# Redesigning a minibinder for a Maribellus STAS/SEC14 protein

The target is a STAS/SEC14 domain-containing protein from Maribellus.

Target sequence: MANEIYWKNSNIIIRFNGTVTADEIMSVNDLIYGDSRFDSMNYQIFDYSKVEKMAMNEIDSEVIGTLDKTASMWNRKLKVAVVSNNDFIDKLTQTYKKTISDTAWEVRSFPSIDDALQWCEEE

Starting binder: MNKERQEELKEMLREVTDEFRNGEITAEVYVGSLRDLRVDMREAGMSEAFLNYLSAIIRMVARR

The two are predicted to dock like this:
């Protein structure tokens, strides 16, 4: 249900909490793709560290990845960081990563937002 | 709720997207296919969040 969106220049950080659904993630992506900052965005951080439950499955991750593959043609160098200490979230992340593996987008998991920021802002 | 139909439509989305990215169909054909899929997906009960997300992708491609 709830998430908080933070912009850092053209980059975006989304911090989720409670129960997260595929619809909530899709709504965030809809917002991103409608924003003019997407074309110059260098990274996205999806922070699930406060999430109690991911109410979605691997098919949802594949669908999200499929739509993101199209968007990757308009931003070819995006870093996608996932913050999680949950095995199921990591499994969903691997499915997403596999789905978009033919793009130049980089997907990595981190145990903390500080680690994610360090990766996203290096290089 | 037609879960089997929703799954069929999601598979079709994957297939047409791969065709577009592989250069097998043009952006115009892809947009038309996505618009047709969106109608069927709405009829099959896909969520408003999903349909809006798909619409954002359609607009992105159609601008080009």
């Amino acid at each position: 249900m709830a998430n908080e969106i933070y912009w850092k220049n053209s980059n975006i950080i989304i911090r989720f909490n409670g129960t997260v659904t595929a619809d909530e993630i899709m709504s965030v992506n809809d917002l991103i793709y409608g924003d003019s900052r997407f074309d110059s965005m260098n990274y996205q951080i999806f922070d699930y560290s406060k999430v109690e439950k991911m109410a979605m499955n691997e098919i949802d991750s594949e669908v999200i990845g499929t739509l993101d593959k199209t968007a990757s043609m308009w931003n070819r160098k995006l870093k996608v960081a996932v913050v999680s200490n949950n095995d199921f979230i990591d499994k969903l992340t691997q499915t997403y990563k596999k789905t978009i593996s033919d793009t130049a987008w980089e997907v990595r998991s981190f145990p903390s937002i500080d680690d994610a920021l360090q990766w996203c802002e290096e290089e | 709720m037609n879960k089997e139909r929703q799954e069929e439509l999601k598979e079709m989305l994957r297939e047409v997207t791969d065709e577009f990215r592989n250069g097998e169909i043009t952006a115009e054909v892809y947009v038309g296919s996505l618009r047709d899929l969106r109608v069927d997906m709405r009829e099959a009960g896909m969520s408003e969040a999903f349909l809006n997300y798909l619409s954002a992708i359609i607009r992105m491609v159609a601008r080009r």

Every structure and effect described here comes from computational prediction, not measurement.

## Trial 1

The binder's Leu13 rests against target Leu67, and its Ile57 against target Tyr33, Leu67 and Thr70. With the starting design as the baseline, do L13E and I57L weaken predicted binding?

Result: Yes, they do, and the baseline stays. Glu13 finds no lasting partner, and Leu57 loses Tyr33. Thinner hydrophobic cover around Leu67 may be the cost, though neither mutation is tested alone.

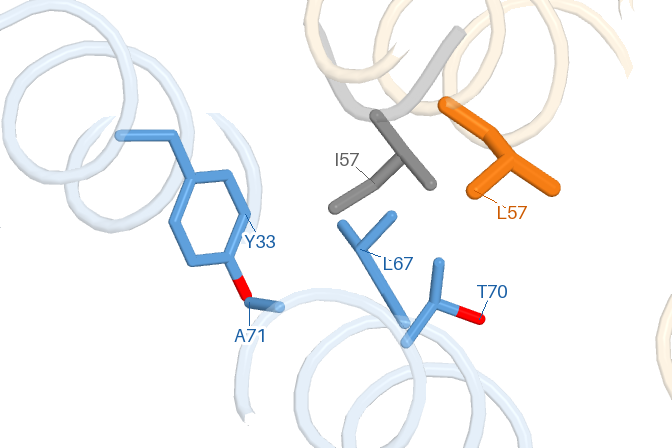
I57L beside target Tyr33, Leu67, Thr70 and Ala71, with the old side chain gray, the new one orange and target residues blue. Dashes in these pictures mark polar contacts in a single prediction; the text goes by what most predictions agree on, which may be fewer bonds.

## Trial 2

Phe50, in the binder's third helix, lies against target Met26 and Val63. Does F50W damage predicted binding?

Result: It does, severely, and is dropped. Tryptophan reaches the same residues, so the contacts offer little explanation. Its larger ring may fit this nonpolar patch poorly.

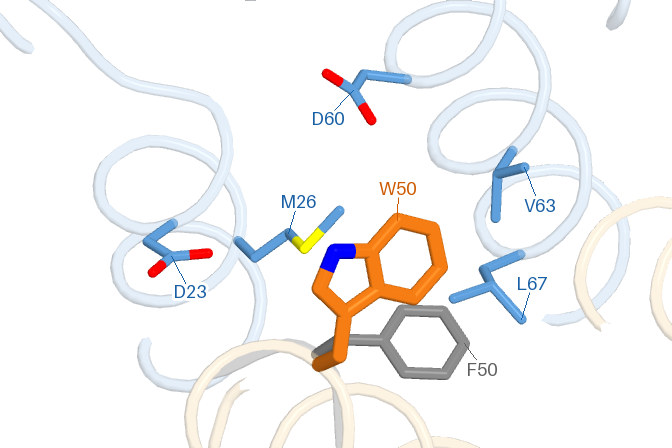
F50W with target Asp23, Met26, Asp60, Val63 and Leu67.

## Trial 3

Ser33, in the binder's second helix, has no stable contact with the target. Would you expect S33A to improve or spoil binding?

Result: It seems to do neither in the prediction, and is not kept. Alanine also stays clear of the target, which probably explains the indifference.

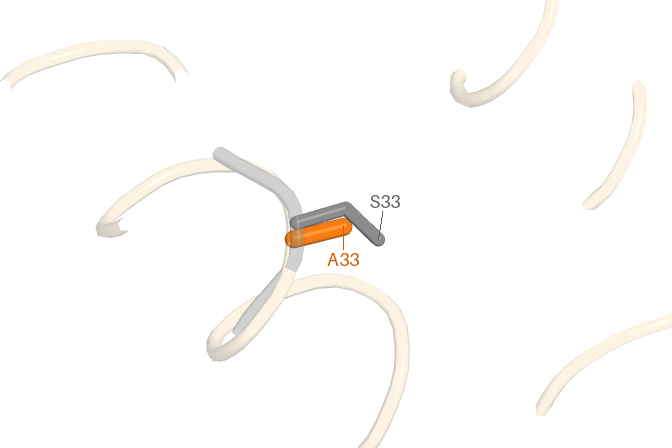
S33A, with no target residue close enough to draw.

## Trial 4

Binder Asp18 forms a salt bridge with target Lys69, Ala49 meets target Asp23, and Leu54 grazes target Leu67. Met60 nestles among the target's Tyr33, Phe38, Ala71 and Trp74. Up, down or flat: predicted binding after D18N, A49R, L54W and M60V?

Result: Far down, so all are discarded. No reliable bound arrangement emerges. Losing the salt bridge, adding bulk at 49 and 54, or underfilling the aromatic pocket could each contribute.

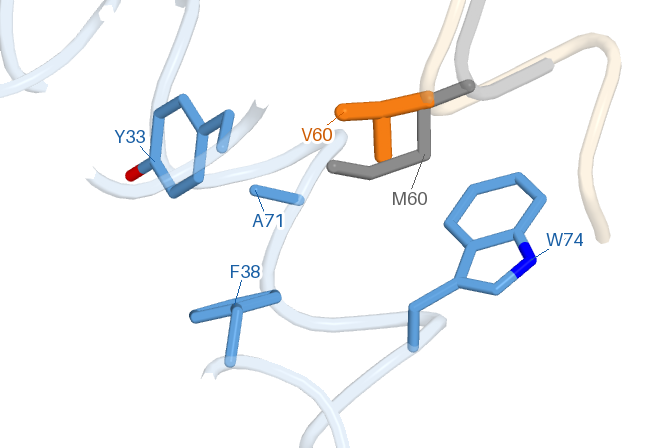
M60V, laid onto the earlier design's pose, with target Tyr33, Phe38, Ala71 and Trp74.

## Trial 5

Binder Tyr30 hydrogen-bonds to target Thr70. Tyr53 sits among target Met26, Asn29, Tyr33, Ile64 and Leu67, with hydrogen bonds to Asn29, Asp68 and the Ile64 backbone. Asn52 and Ala56 skim target Asp30, and Ala56 also Tyr33. Which way does predicted binding move with Y30K, N52Q, Y53H and A56Y?

Result: Sharply downward, and the baseline stands. The binder cannot be placed with confidence. Histidine may be too polar for its pocket, or Tyr56 too bulky, but these remain guesses.

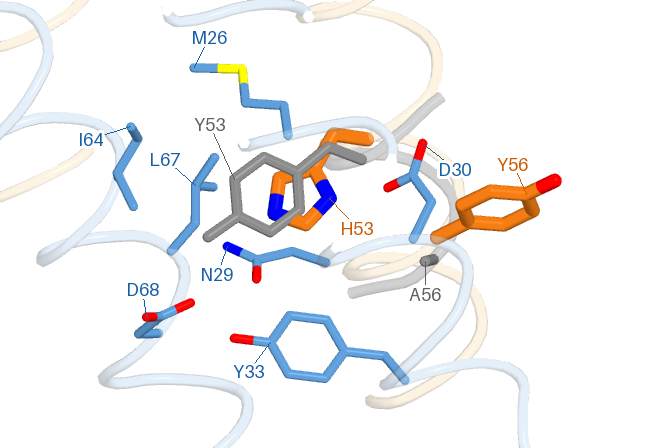
Y53H and A56Y with target Met26, Asn29, Asp30, Tyr33 and Leu67, among others.

## Trial 6

Arg21, in the binder's first helix, makes hydrogen bonds and a salt bridge with target Asp102, but lies near the like-charged target Lys69. Tyr53 occupies the pocket just described. Do R21V and Y53M weaken predicted binding?

Result: No, they strengthen it, and this becomes the baseline. Val21 touches target Lys69 and Met73, while Met53 keeps Met26, Asn29 and Leu67. The lost polar bonds appear dispensable. Relief of charge repulsion or methionine's flexible fit may help, but the credit cannot be divided.

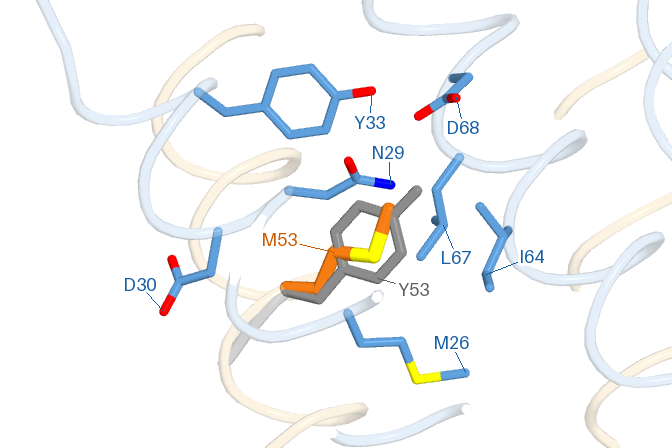
Y53M with target Met26, Asn29, Tyr33, Leu67 and Asp68, among others.

## Trial 7

Binder Phe20 leans on target Met73, and Asn52 only brushes target Asp30. Do F20L and N52S damage predicted binding?

Result: They don't; it is stable, and neither is adopted. Leucine keeps the Met73 contact, suggesting that another sizeable hydrophobe can serve here. Ser52 hydrogen-bonds to Asp30, with no net gain for the pair.

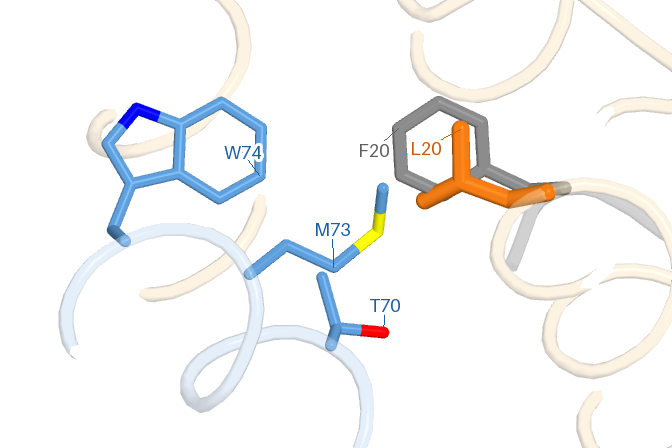
F20L with target Thr70, Met73 and Trp74.

## Trial 8

Binder Lys10 touches target Val63, and Phe50 touches Val63 and Met26. Leu54 grazes target Leu67, while Ile57 covers target Tyr33, Leu67 and Thr70. Should K10E, F50V, L54N and I57P improve or spoil binding?

Result: They are predicted to spoil it badly, and are rejected. The binder shifts, Val50 scarcely reaches Met26, and positions 54 and 57 lose hold. Glu10 approaches the like-charged target Glu62. Lost hydrophobic surface and a helix-disrupting proline are plausible causes.

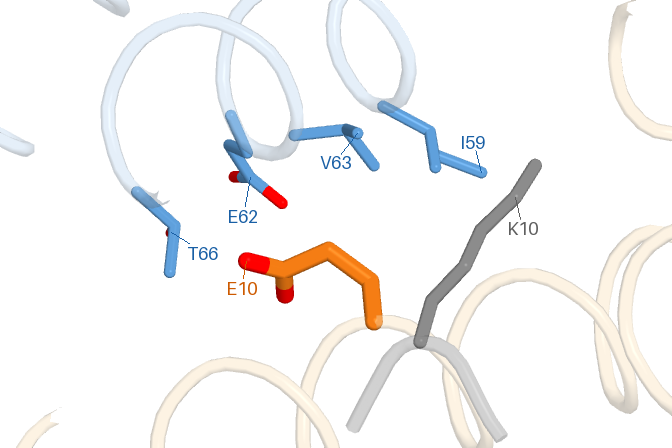
K10E with target Ile59, Glu62, Val63 and Thr66.

## Trial 9

Glu7, early in the binder's first helix, lies against target Ile59. Up, down or flat: predicted binding after E7L?

Result: Up, and Leu7 joins the baseline. The partner is still Ile59, whose hydrocarbon side chain is probably better matched by leucine than by a charged residue.

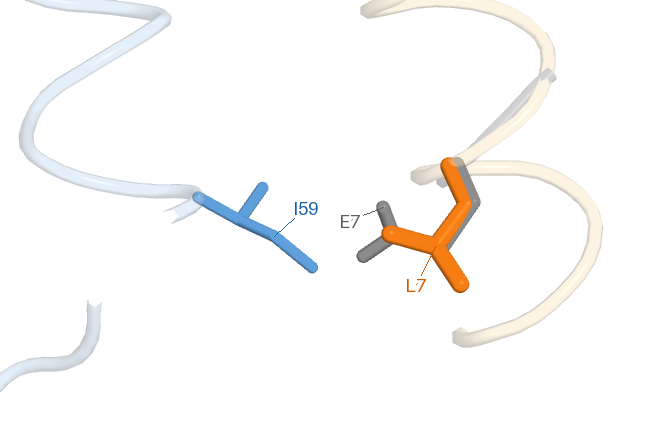
E7L beside target Ile59.

## Trial 10

Binder Glu15, Ala27 and Asp40 make no persistent target contact, while Tyr30 hydrogen-bonds to target Thr70. Which way does predicted binding move with E15I, A27R, Y30M and D40Q?

Result: Upward, and all four enter the baseline. Arg27 brushes target Trp74, Met30 grazes Thr70, and Ile15 and Gln40 stay clear. Binder Leu13, Thr17 and Phe20 gain contacts with target Thr66, Lys69 and Thr70, respectively. The first helix may be seated better, though no single mutation can claim that.

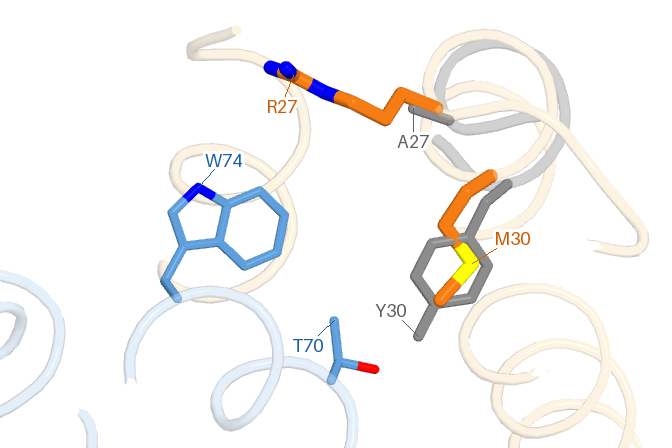
Y30M and A27R with target Thr70 and Trp74.

## Trial 11

Binder Phe20 now rests on target Thr70 and Trp74, and Ala49 on target Asp23. Do F20R and A49S weaken predicted binding?

Result: Yes, greatly, so the baseline holds. Ser49 adds hydrogen bonds to target Ser27 and the Asp23 backbone, but Arg20 trades its partners for target Met73. Losing the hydrophobic ring beside Trp74 may outweigh the new bonds.

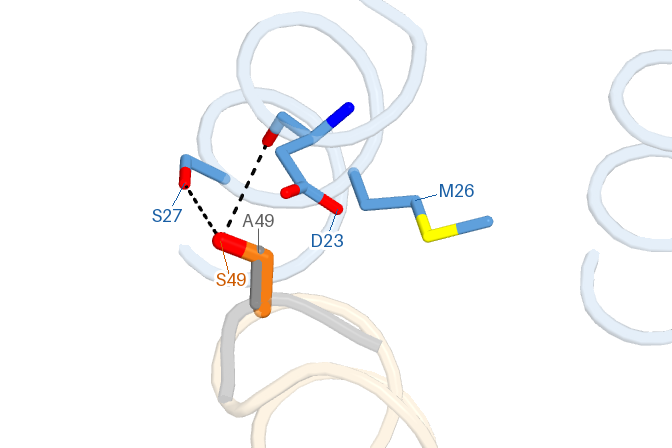
A49S with target Asp23, Met26 and Ser27.

## Trial 12

Binder Asp18 pairs with target Lys69 while sitting near the like-charged target Asp102. Does D18E damage predicted binding?

Result: It doesn't; binding is stable, and Asp18 stays. Glutamate preserves both the attraction and the repulsion, so the extra length seems unimportant.

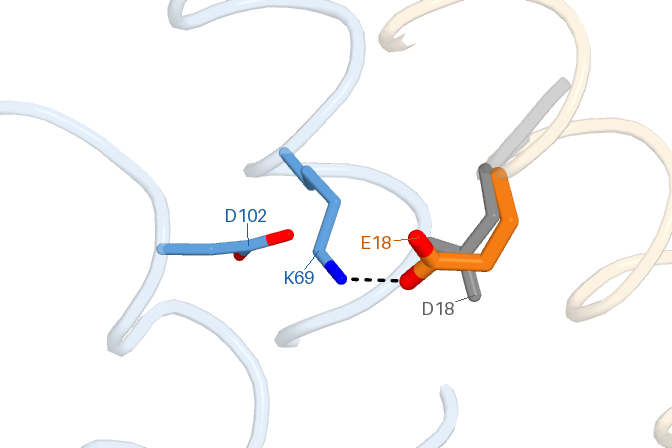
D18E with target Lys69 and Asp102.

## Trial 13

Val61, late in the binder's third helix, touches target Trp74. Would you expect V61T to improve or spoil binding?

Result: Apparently neither, by prediction, so Val61 remains. The similarly shaped threonine keeps the contact, suggesting that this spot tolerates a hydroxyl.

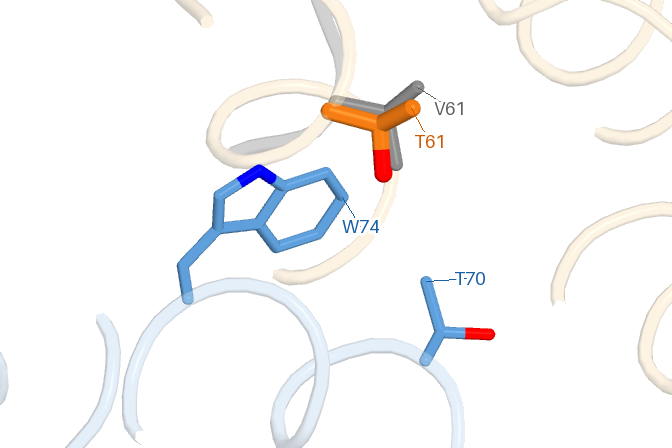
V61T with target Thr70 and Trp74.

## Trial 14

Binder Thr17 meets target Thr66 and Lys69, while Phe50 spans target Met26, Val63 and Leu67. Up, down or flat: predicted binding after T17V and F50E?

Result: Down, and both are dropped. Val17 keeps its partners, but Glu50 retains only Met26 and nears the like-charged target Asp60. An acid in this nonpolar patch is the likelier cause, though it is not isolated.

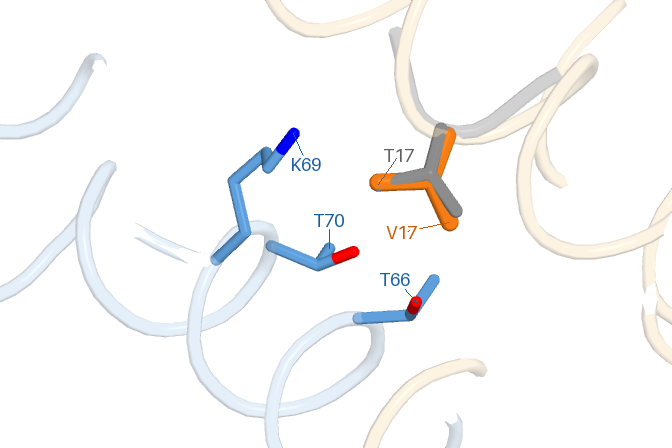
T17V with target Thr66, Lys69 and Thr70.

## Trial 15

Binder Met53 contacts target Met26, Asn29 and Leu67, and Ala56 skims target Asp30 and Tyr33. Which way does predicted binding move with M53F and A56D?

Result: Nowhere; it stays flat, and the baseline is unchanged. Phe53 also reaches target Tyr33 and Ile64, while Asp56 presses against Tyr33 and the negative Asp30. Fuller packing and repulsion may cancel, or both may matter little.

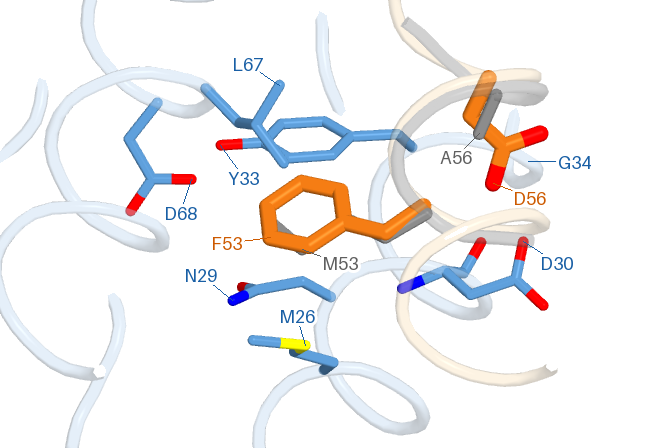
M53F and A56D with target Met26, Asn29, Asp30, Tyr33 and Leu67, among others.

## Trial 16

Binder Phe20 lies against target Thr70 and Trp74. Does F20T weaken predicted binding?

Result: Yes, by a large margin, and Phe20 stays. Threonine leaves both partners and touches target Met73 instead. Since leucine was tolerated in an earlier baseline, this position probably needs hydrophobic bulk more than aromaticity.

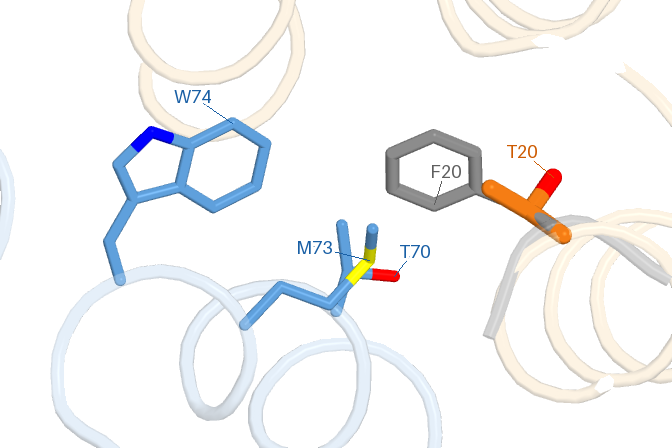
F20T with target Thr70, Met73 and Trp74.

## Trial 17

Binder Leu13 covers target Thr66 and Leu67, and Met60 fills the pocket of target Tyr33, Phe38, Ala71 and Trp74. Do L13A and M60N damage predicted binding?

Result: They do, heavily, and are discarded. Ala13 loses contact. Asn60 keeps Trp74 and hydrogen-bonds to the Tyr33 backbone, but gives up Phe38 and Ala71. Both side chains are probably too short to replace the lost packing.

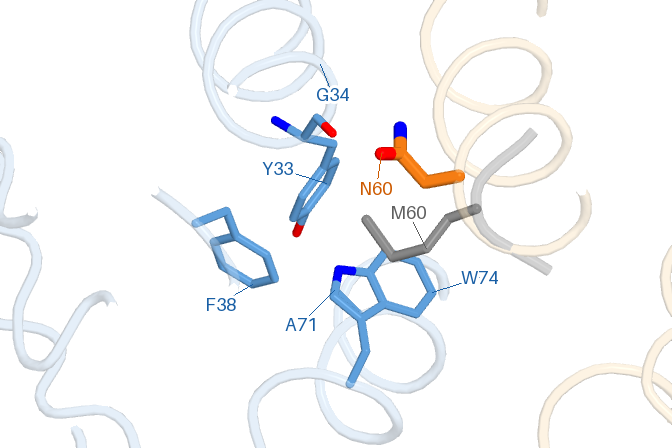
M60N with target Tyr33, Gly34, Phe38, Ala71 and Trp74.

## Trial 18

Binder Leu13 and Thr17 lie along target Thr66, Leu67 and Lys69. Ile57 meets target Tyr33, Leu67 and Thr70, and Val61 meets target Trp74. Should L13R, T17S, I57F and V61A improve or spoil binding?

Result: They seem to do neither in the prediction, and none is kept. Arg13 hydrogen-bonds to Thr66 and still touches Leu67, its long stem perhaps standing in for leucine. Ser17 moves to Thr70, Phe57 adds target Ala71, and Ala61 retains Trp74. Gains could be masking losses.

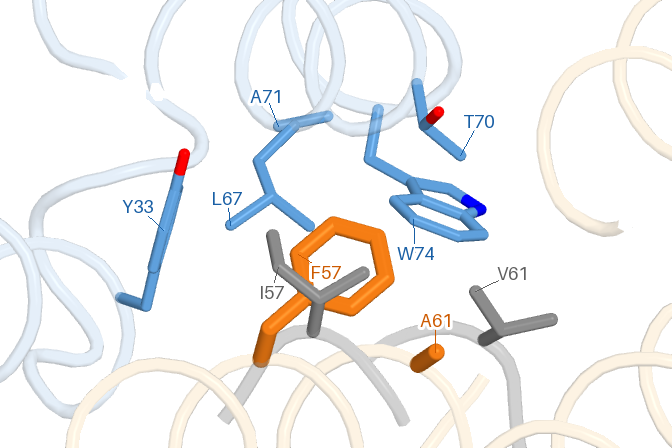
I57F and V61A with target Tyr33, Leu67, Thr70, Ala71 and Trp74.

## Trial 19

Binder Lys10 touches target Val63, Leu13 target Thr66 and Leu67, and Thr17 target Thr66 and Lys69. Ser47, in a binder loop, hydrogen-bonds to target Asp23. Up, down or flat: predicted binding after K10M, L13Q, T17D and S47Y?

Result: Far down, leaving the baseline in place. Met10 adds Thr66, Gln13 and Asp17 hydrogen-bond to target Thr70, and Tyr47 swaps its Asp23 bond for contact with target Met26. Position 13 leaves Leu67 and binder Leu7 loses target Ile59, suggesting a less favorable seating of the first helix.

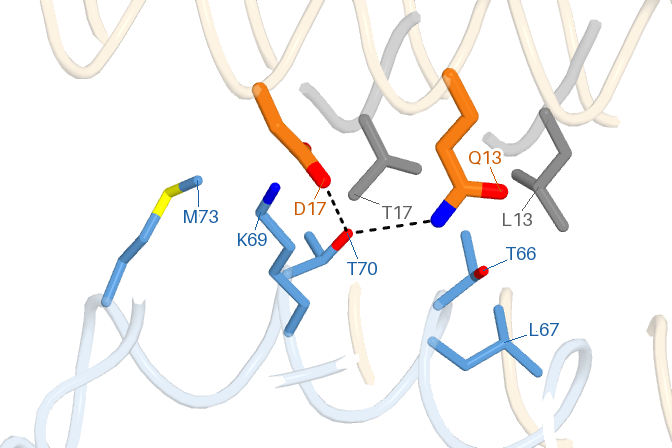
T17D and L13Q with target Thr66, Leu67, Lys69, Thr70 and Met73.

## What the target wants

The best design comes from trial 10 and carries E7L, E15I, R21V, A27R, Y30M, D40Q and Y53M. It is predicted to bind far better than the start, with a confidently modelled interface.

Final binder: MNKERQLELKEMLRIVTDEFVNGEITREVMVGSLRDLRVQMREAGMSEAFLNMLSAIIRMVARR

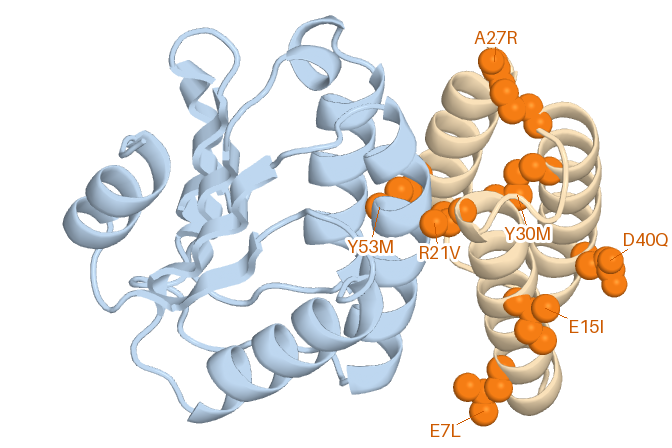
The final complex, with the target pale blue, the binder pale orange and side chains that differ from the start as orange spheres.

The predictions favor a mostly hydrophobic face on the binder's first and third helices. The clearest evidence comes from single mutations: leucine beats glutamate at 7, against target Ile59; phenylalanine beats threonine at 20, beside target Thr70 and Trp74; and phenylalanine beats tryptophan at 50, over target Met26, Val63 and Leu67.

Combined mutations suggest keeping a long side chain at 13 that reaches target Leu67, valine at 21, methionine or phenylalanine at 53, isoleucine or phenylalanine at 57, and methionine at 60 in the target's aromatic pocket. Either acid serves at 18, opposite target Lys69, and positions 33 and 61 accept conservative changes.

The predictions argue against small or charged residues at 20, resizing or charging 50, shortening 60, proline within the third helix, and trading hydrophobic packing for extra hydrogen bonds.